# Substitutions in a minibinder against a Helcococcus kunzii Ig-like protein

The target is a bacterial Ig-like domain-containing protein from Helcococcus kunzii, possibly just one domain of it. Every structure and binding outcome here is computed, not measured.

Target sequence: MKKKFFIYLIILTLFLNACSKRELKYTFQKDIENQNISIEAEIQSNKNIMAIYTNNFDETLNTGLEVKYYYLEGKEWKEISTGYETWNSIMMEIQSGESYKEEISFEKHLNDEDLKPGKYRISKTFTLENSKKIVIKSIYFTIE

Starting design: DEISIRIARARGPIDGEDMPVIRVEVTYEKESGGEFRARTDVPIYEDISDEKLAEKVLEAVRQLLKIVLPTIRQ

In silico complex, binder last:
């Protein structure tokens, strides 16, 4: 009798804990590489980041919708498998001095178990239209 | 400021294969001359109906506007 009640209480407690999600704390760090692309990023919710990329090169900057997610394990950045195998083949062209605003939704790209405390990197690839140079710019953040 | 939509027949890679496409571009141009453009290609598969192709082109316009409009609002 008391064992069955205790078991039900444990199950109920686990259920209540599973339904109560802790708000994750995000701290953003600046990417000091490729300074000719400026980034401003802020959290919109636990699963959304708003990012603004500004083209400070003197030529047009090309990019797409794809981003890559990384988690720091020890000294190594490990790419997080997103389950998202294909991206729309949309190209954006950002003239010199102009900006591009993007909402990055973790819900569409990551499972909840991928949002553990630690250091994260979201990387976006850009191509310079004339020189064809490839530039990678990243949003770095820590979840505590 | 001006938003323009350009729709043209072109050729482009679809999954690595060169083929006929309808190229859809949405351009935001500031009076100062600054420009932001988004574009995508809609494949013209041999057996696609005119109705289905038109539907896909309209969807492409909608998707490109969703990309361009937030940039305008900043």
């Amino acid at each position: 009798m008391k064992k069955k009640f205790f078991i039900y209480l444990i199950i109920l407690t686990l259920f209540l804990n599973a339904c109560s999600k802790r708000e994750l704390k995000y701290t953003f760090q600046k990417d000091i590489e490729n300074q000719n692309i400026s980034i401003e990023a802020e959290i919109q919710s636990n699963k959304n980041i708003m990012a603004i990329y500004t083209n400070n090169f003197d030529e047009t900057l090309n990019t797409g919708l794809e981003v890559k997610y990384y988690y720091l394990e020890g000294k190594e950045w490990k790419e997080i498998s997103t389950g998202y195998e294909t991206w729309n083949s949309i190209m954006m062209e950002i003239q010199s001095g102009e900006s591009y605003k993007e909402e990055i939704s973790f819900e569409k790209h990551l499972n909840d178990e991928d949002l553990k405390p630690g250091k994260y990197r979201i990387s976006k690839t850009f191509t310079l239209e004339n020189s064809k140079k490839i530039v990678i710019k990243s949003i770095y953040f820590t979840i505590e | 400021d001006e938003i323009s939509i350009r729709i043209a027949r072109a050729r482009g890679p679809i999954d690595g294969e060169d083929m006929p496409v309808i190229r859809v571009e949405v351009t935001y141009e500031k009076e100062s001359g600054g420009e932001f453009r988004a574009r995508t290609d809609v494949p013209i598969y041999e057996d696609i109906s005119d109705e289905k192709l038109a539907e896909k082109v309209l969807e492409a316009v909608r998707q490109l506007l969703k990309i361009v409009l937030p940039t305008i609002r900043q």

The 74-residue binder lays its third strand along the target's S89–Q95 stretch, pairing backbones through E35, R37 and R39. Its F36 rests on target M92, I94 and Y100, while K30 and R37 form salt bridges with target E98 and E93. The binder's helix adds L64, I67 and T71.

Each step modifies the parent, the best design so far. Residues are the binder's unless assigned to the target.

## E35D+A38W

Would you expect E35D+A38W to loosen the binder's hold?

Result: Yes, greatly, in the prediction, and no reliable pose emerges. In the parent, E35 hydrogen-bonds to target Q95 and A38 grazes target M91 and M92. Tryptophan may crowd the paired strands, though the shorter aspartate could also matter.

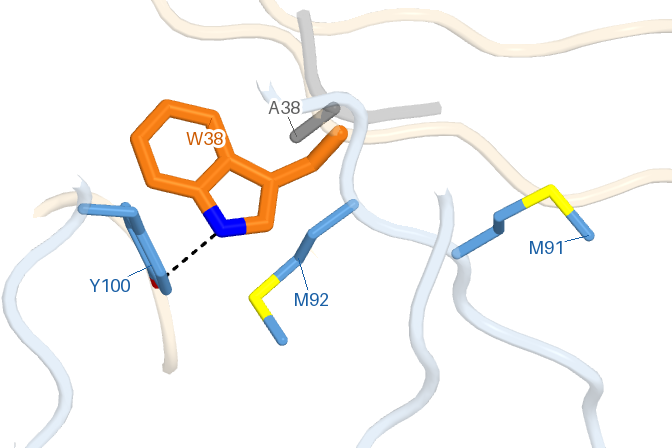
A38W beside target M91, M92 and Y100, with the old side chain gray, the new one orange and target residues blue. Each close-up shows one of several predicted models, with close polar atoms joined by dashes; a bond that most other predictions lack is treated as absent in the text.

## A38V+P70L

Does A38V+P70L affect binding?

Result: It seems to: predicted binding improves, making this the parent. Both positions had only marginal contact. Now strand residue V38 sits against target M92, and helix residue L70 against target M50, K101 and E102, plausibly burying more nonpolar surface. R73 gains a backbone hydrogen bond to target K101, although I67 leaves target M92.

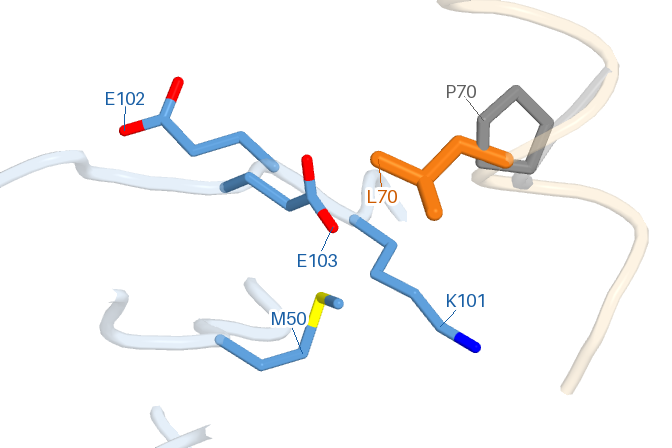
P70L with target M50, K101, E102 and E103.

## G33Q+Q74Y

What is G33Q+Q74Y likely to do to binding?

Result: Diminish it sharply, according to the prediction, with no dependable pose. G33 only brushed target Q95, and terminal Q74 target S99 and K101. Such faint contacts leave the loss unexplained.

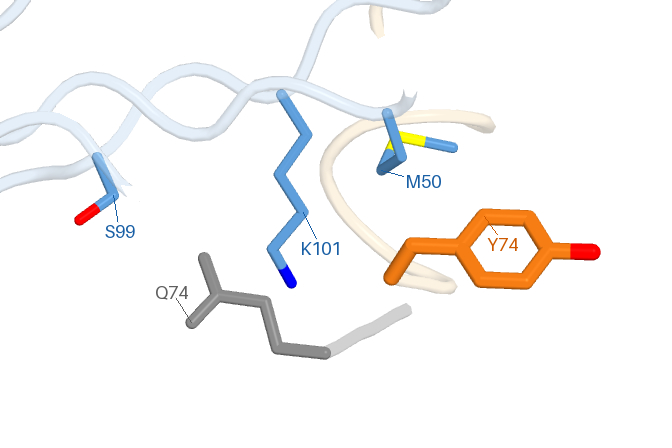
Q74Y with target M50, S99 and K101.

## G34Q+E35T+R37S

Would G34Q+E35T+R37S be preferred over the parent?

Result: No, the parent is predicted to bind far better, and the variant cannot be placed confidently. All these substitutions fall in the pairing strand, facing target E93, Q95 and E98. Serine cannot reproduce R37's salt bridge, one possible cause.

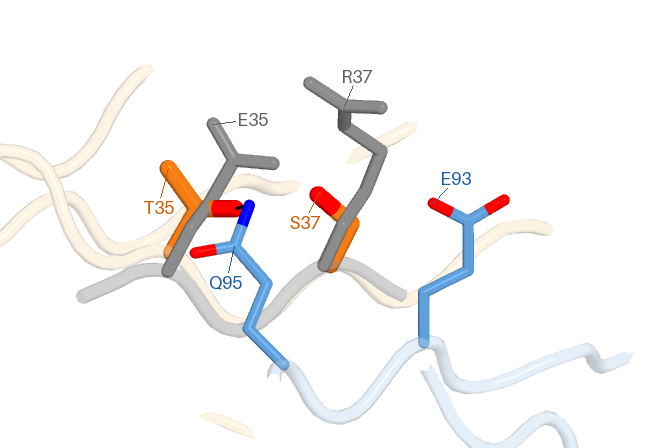
E35T and R37S with target E93 and Q95.

## R37Q+T40A

Is R37Q+T40A worse at binding than the parent?

Result: Yes, much worse as modelled, without a trustworthy pose. Glutamine lacks the charge that paired with target E93. Alanine lacks the hydroxyl that T40 offered the backbone of target S89, and has less bulk to set against target I90.

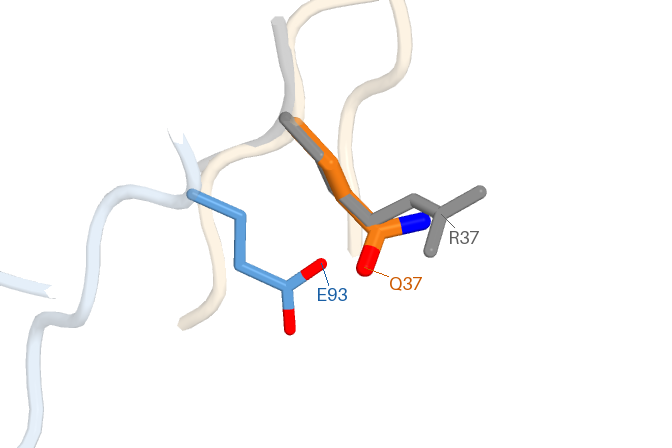
R37Q with target E93.

## E35A+F36Q+R73M

Is E35A+F36Q+R73M expected to increase affinity?

Result: No; a decrease is expected. Polar Q36 gives up the phenyl ring's seat on target M92, I94 and Y100. A35 still touches target Q95 but loses the backbone pairing, and M73 lets go of target K101.

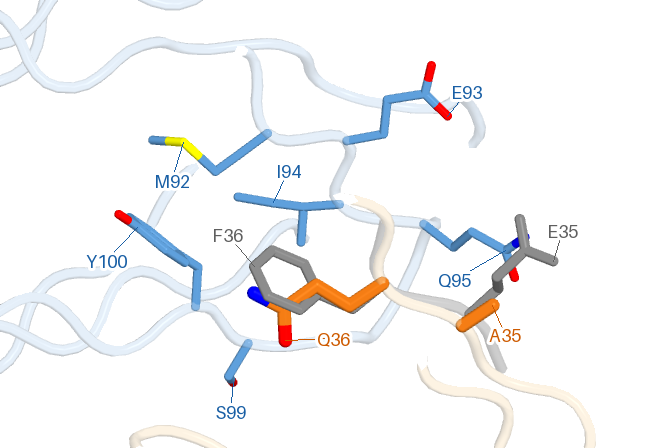
F36Q and E35A with target M92, E93, I94, Q95, S99 and Y100.

## F36Y+V38A

Would you expect F36Y+V38A to loosen the hold?

Result: Yes, the predicted hold loosens. Y36 keeps target M92 and I94 but loses Y100, so its hydroxyl may suit this nonpolar patch poorly. A38 still meets target M92, though with a smaller side chain.

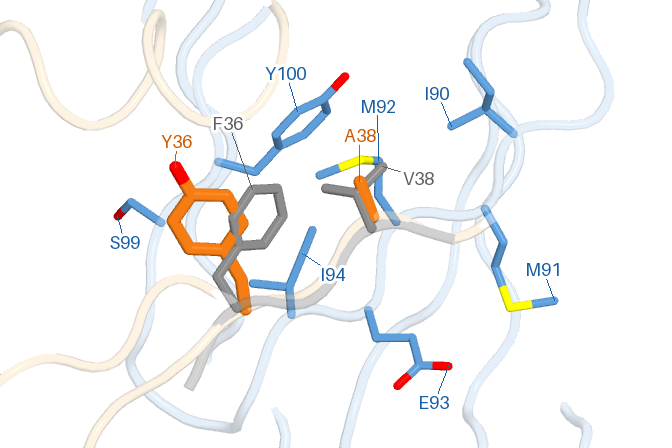
F36Y and V38A with target I90, M91, M92, E93, I94, S99 and Y100.

## R37Y+P43Q

Does R37Y+P43Q affect binding?

Result: It seems to: modelled binding weakens. Y37 retains backbone pairing with target E93 but cannot form the salt bridge, and E35's pairing with target Q95 disappears. Q43 loses proline's faint touch on target N88, although Q63 gains a hydrogen bond there.

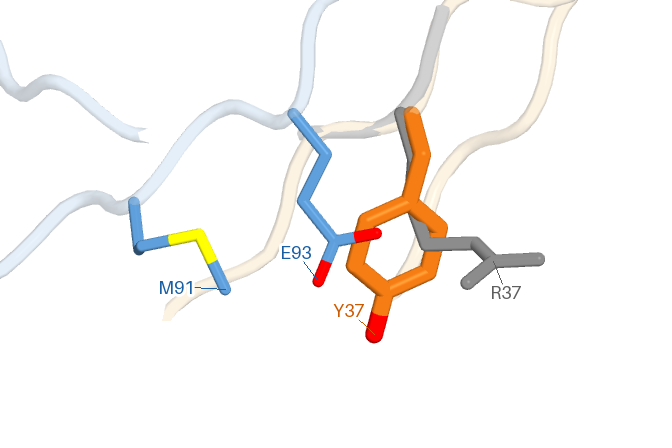
R37Y with target M91 and E93.

## F36W+D41T+R73Y

What is F36W+D41T+R73Y likely to do?

Result: Greatly diminish predicted binding, leaving the pose uncertain. Tryptophan may be too large for F36's place on target M92, I94 and Y100. However, D41 near target S89 and R73 at target K101 change too.

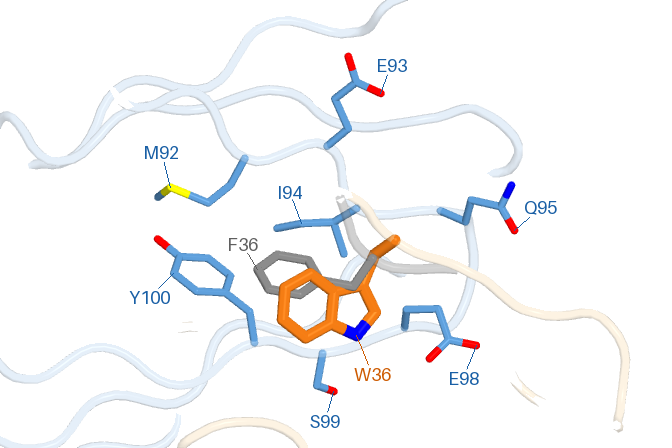
F36W with target M92, I94, Y100 and neighbors.

## F36T+D41S+L70Y

Would F36T+D41S+L70Y be preferred over the parent?

Result: No, the parent binds better in the prediction. Small T36 no longer fills the nonpolar patch, and S41 has no lasting contact. Y70 keeps target K101 and E102 but trades the hydrophobic M50 for E103.

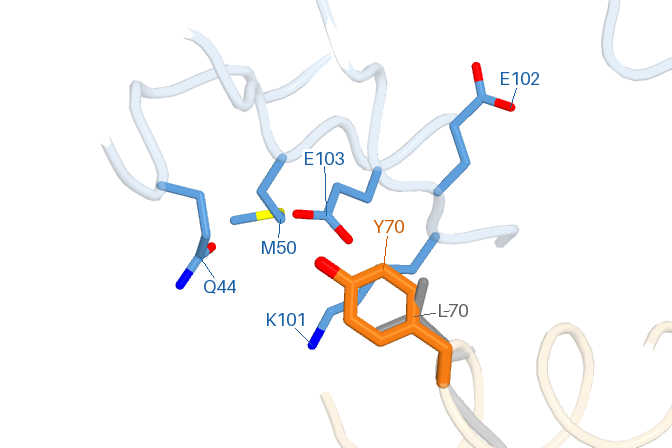
L70Y with target Q44, M50, K101, E102 and E103.

## K30N+D41Y+V42S

Is K30N+D41Y+V42S worse at binding than the parent?

Result: Yes, it is predicted to be worse. On the second strand, N30 offers target E98 a neutral hydrogen bond in place of packing and a salt bridge, probably a poor exchange. Y41 only skims target S89, and S42 loses a slight contact with target N88.

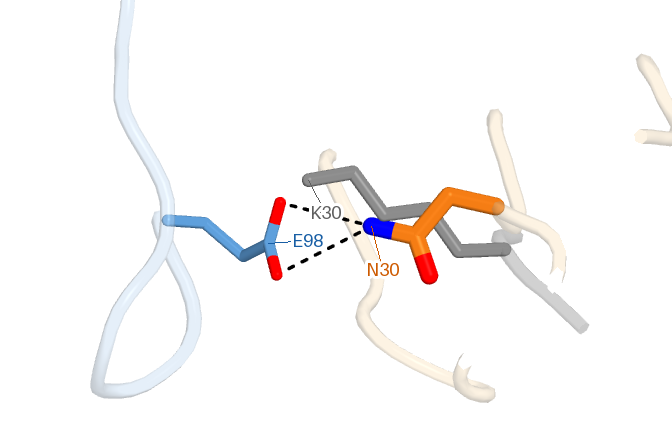
K30N with target E98.

## V42L+T71D

Is V42L+T71D expected to increase affinity?

Result: No; a large decrease is expected, with no credible pose. V42 hardly reached target N88, whereas T71 hydrogen-bonded to the backbone of target K101. Aspartate may be unable to replace that hydroxyl, and brings a charge that is costly to bury.

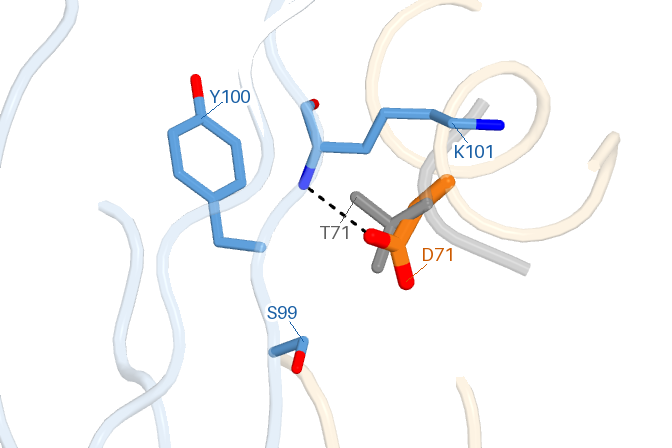
T71D with target S99, Y100 and K101.

## D41N+I67Q+Q74D

Would you expect D41N+I67Q+Q74D to loosen the hold?

Result: Yes, it loosens in the model. I67 lay against target L65, which Q67 merely grazes, suggesting that this helix position prefers a hydrophobic side chain. N41 and D74 stay peripheral, like their predecessors.

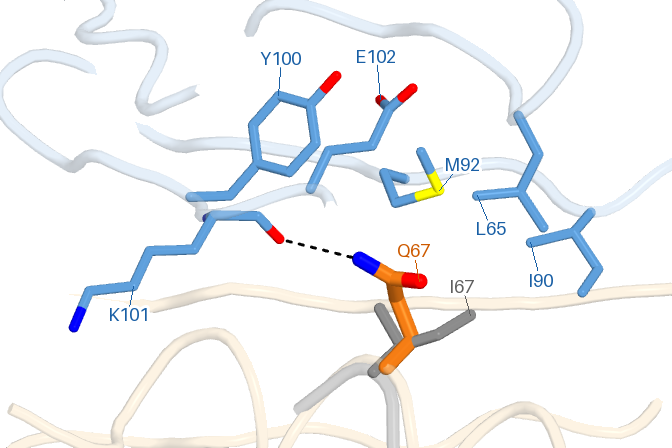
I67Q with target L65, I90, M92, Y100, K101 and E102.

## E35M+T40I

Does E35M+T40I affect binding?

Result: It doesn't appear to: predicted binding is about equal, and the parent stays. M35 preserves glutamate's contacts with target Q95, so the charge looks dispensable. I40 keeps target I90 but drops the hydrogen bond to target S89.

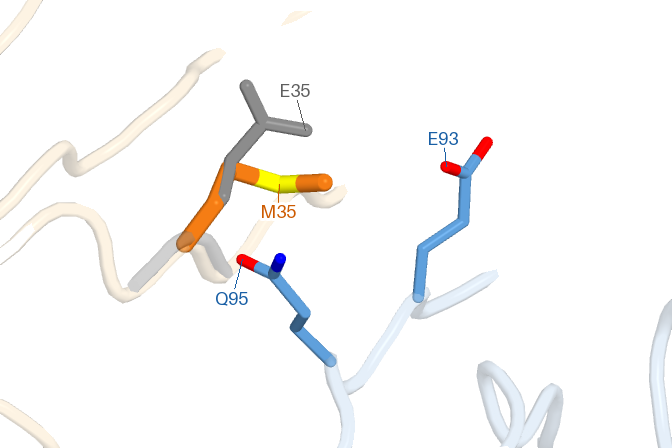
E35M with target E93 and Q95.

## D15H+E35Q+R73S

What is D15H+E35Q+R73S likely to do?

Result: Greatly enhance predicted binding, so it becomes the parent. Q35 and S73 keep the earlier contacts with target Q95 and K101, loop residue H15 makes no lasting contact, and I67 regains target M92. These contacts explain little of the gain. Shedding negative charge near a glutamate-rich surface may help, but no substitution is isolated.

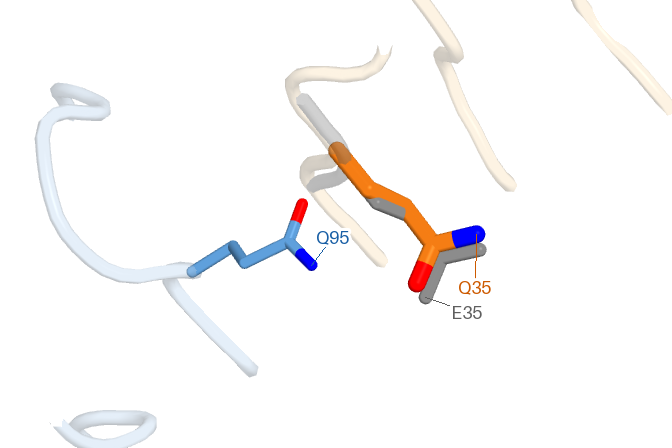
E35Q with target Q95.

## T40I+K56N+K66E

Would T40I+K56N+K66E be preferred over the parent?

Result: No, the prediction favors the parent. I40 again gives up the hydrogen bond to target S89, and I67 slips off target M92. Neither helix lysine had a steady target contact, but replacing them makes the binder more negative, perhaps unhelpfully.

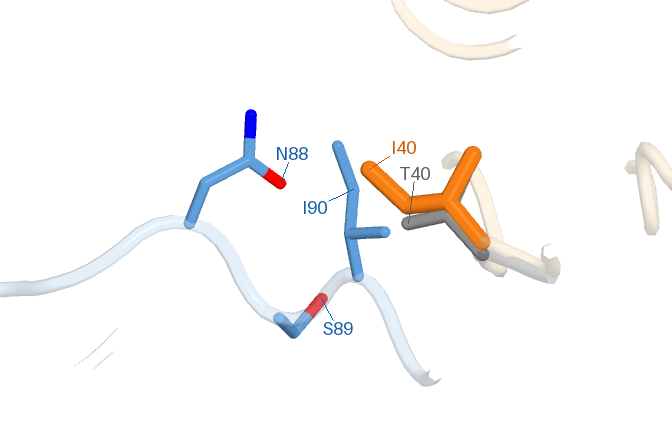
T40I with target N88, S89 and I90.

## R37Y+D41Y

Is R37Y+D41Y worse at binding than the parent?

Result: Yes, far worse as modelled. Y37 lies on target M91 and E93 without the salt bridge, Q35 loses its pairing with target Q95, and I67 shifts from target M92 to L65. Y41's new backbone hydrogen bond to target S89 apparently cannot compensate.

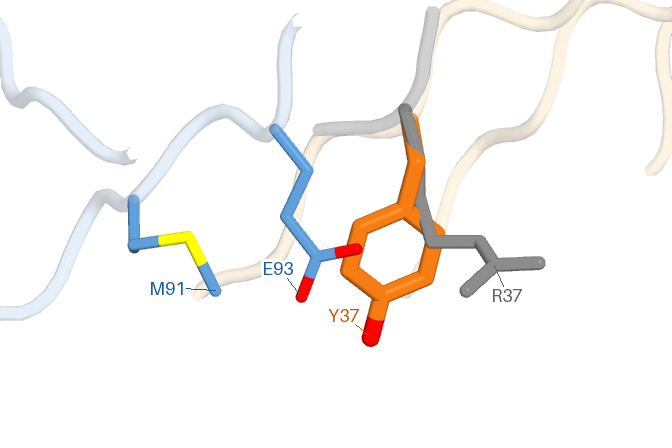
R37Y with target M91 and E93.

## T40I+L64G

Is T40I+L64G expected to increase affinity?

Result: Yes, an increase is expected, and this becomes the parent. G64 leaves target I90, while I40 covers target N88 and I90. D41 now pairs backbones with target S89, P43 rests on target W87, and H15 hydrogen-bonds to the backbone of target T86. Since T40I brought no gain in its other combinations, removing leucine may make room for the strands to pair further.

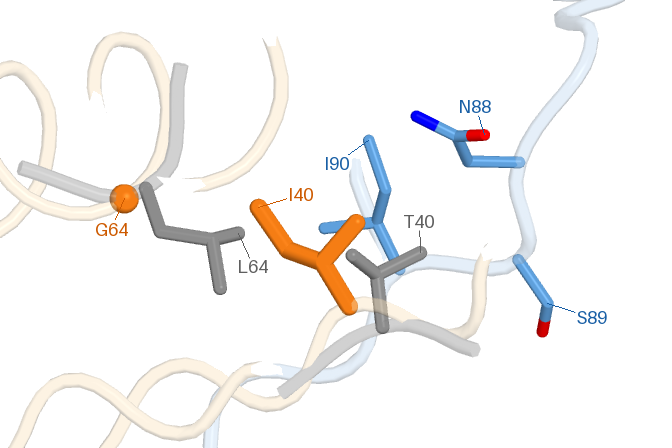
T40I and L64G with target N88, S89 and I90.

## K30Y+Q35N

Would you expect K30Y+Q35N to loosen the hold?

Result: Yes, the computed hold loosens. Y30 touches target E98 but cannot form a salt bridge. The shorter N35 hydrogen-bonds to target Q95 without pairing backbones, and R39 loses a salt bridge it had with target E93.

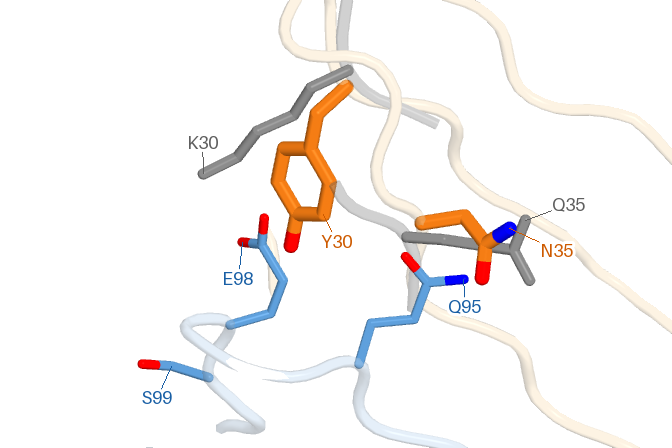
Q35N and K30Y with target Q95, E98 and S99.

## What the target wants

The best design comes from the T40I+L64G step and carries D15H+E35Q+A38V+T40I+L64G+P70L+R73S. It is predicted to bind far better than the start, with a confidently modelled interface.

Final design: DEISIRIARARGPIHGEDMPVIRVEVTYEKESGGQFRVRIDVPIYEDISDEKLAEKVLEAVRQGLKIVLLTISQ

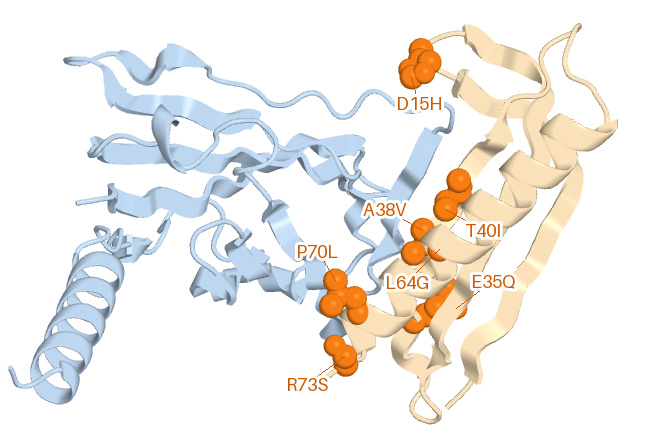
The final complex, with the target pale blue, the binder pale orange and side chains that differ from the start as orange spheres.

The predictions favor a strand paired with target S89–Q95 through binder positions 35, 37, 39 and 41. They favor phenylalanine at 36 for target M92, I94 and Y100, and positive side chains at 30, 37 and 39 for target E98 and E93. Position 35 appears to suit a long side chain, such as glutamine, and needs no charge.

Around that strand, they favor aliphatic V38, I67 and L70 against target M92, Y100 and M50, and the T71 hydroxyl beside target K101. I40 is favored together with G64, in a design where P43, Y45 and K56 also reach target W87.

The predictions argue against replacing F36, neutralizing K30 or R37, shortening position 35, or introducing W38, Q67 or D71. Because the substitutions came in groups, each of these preferences remains an inference.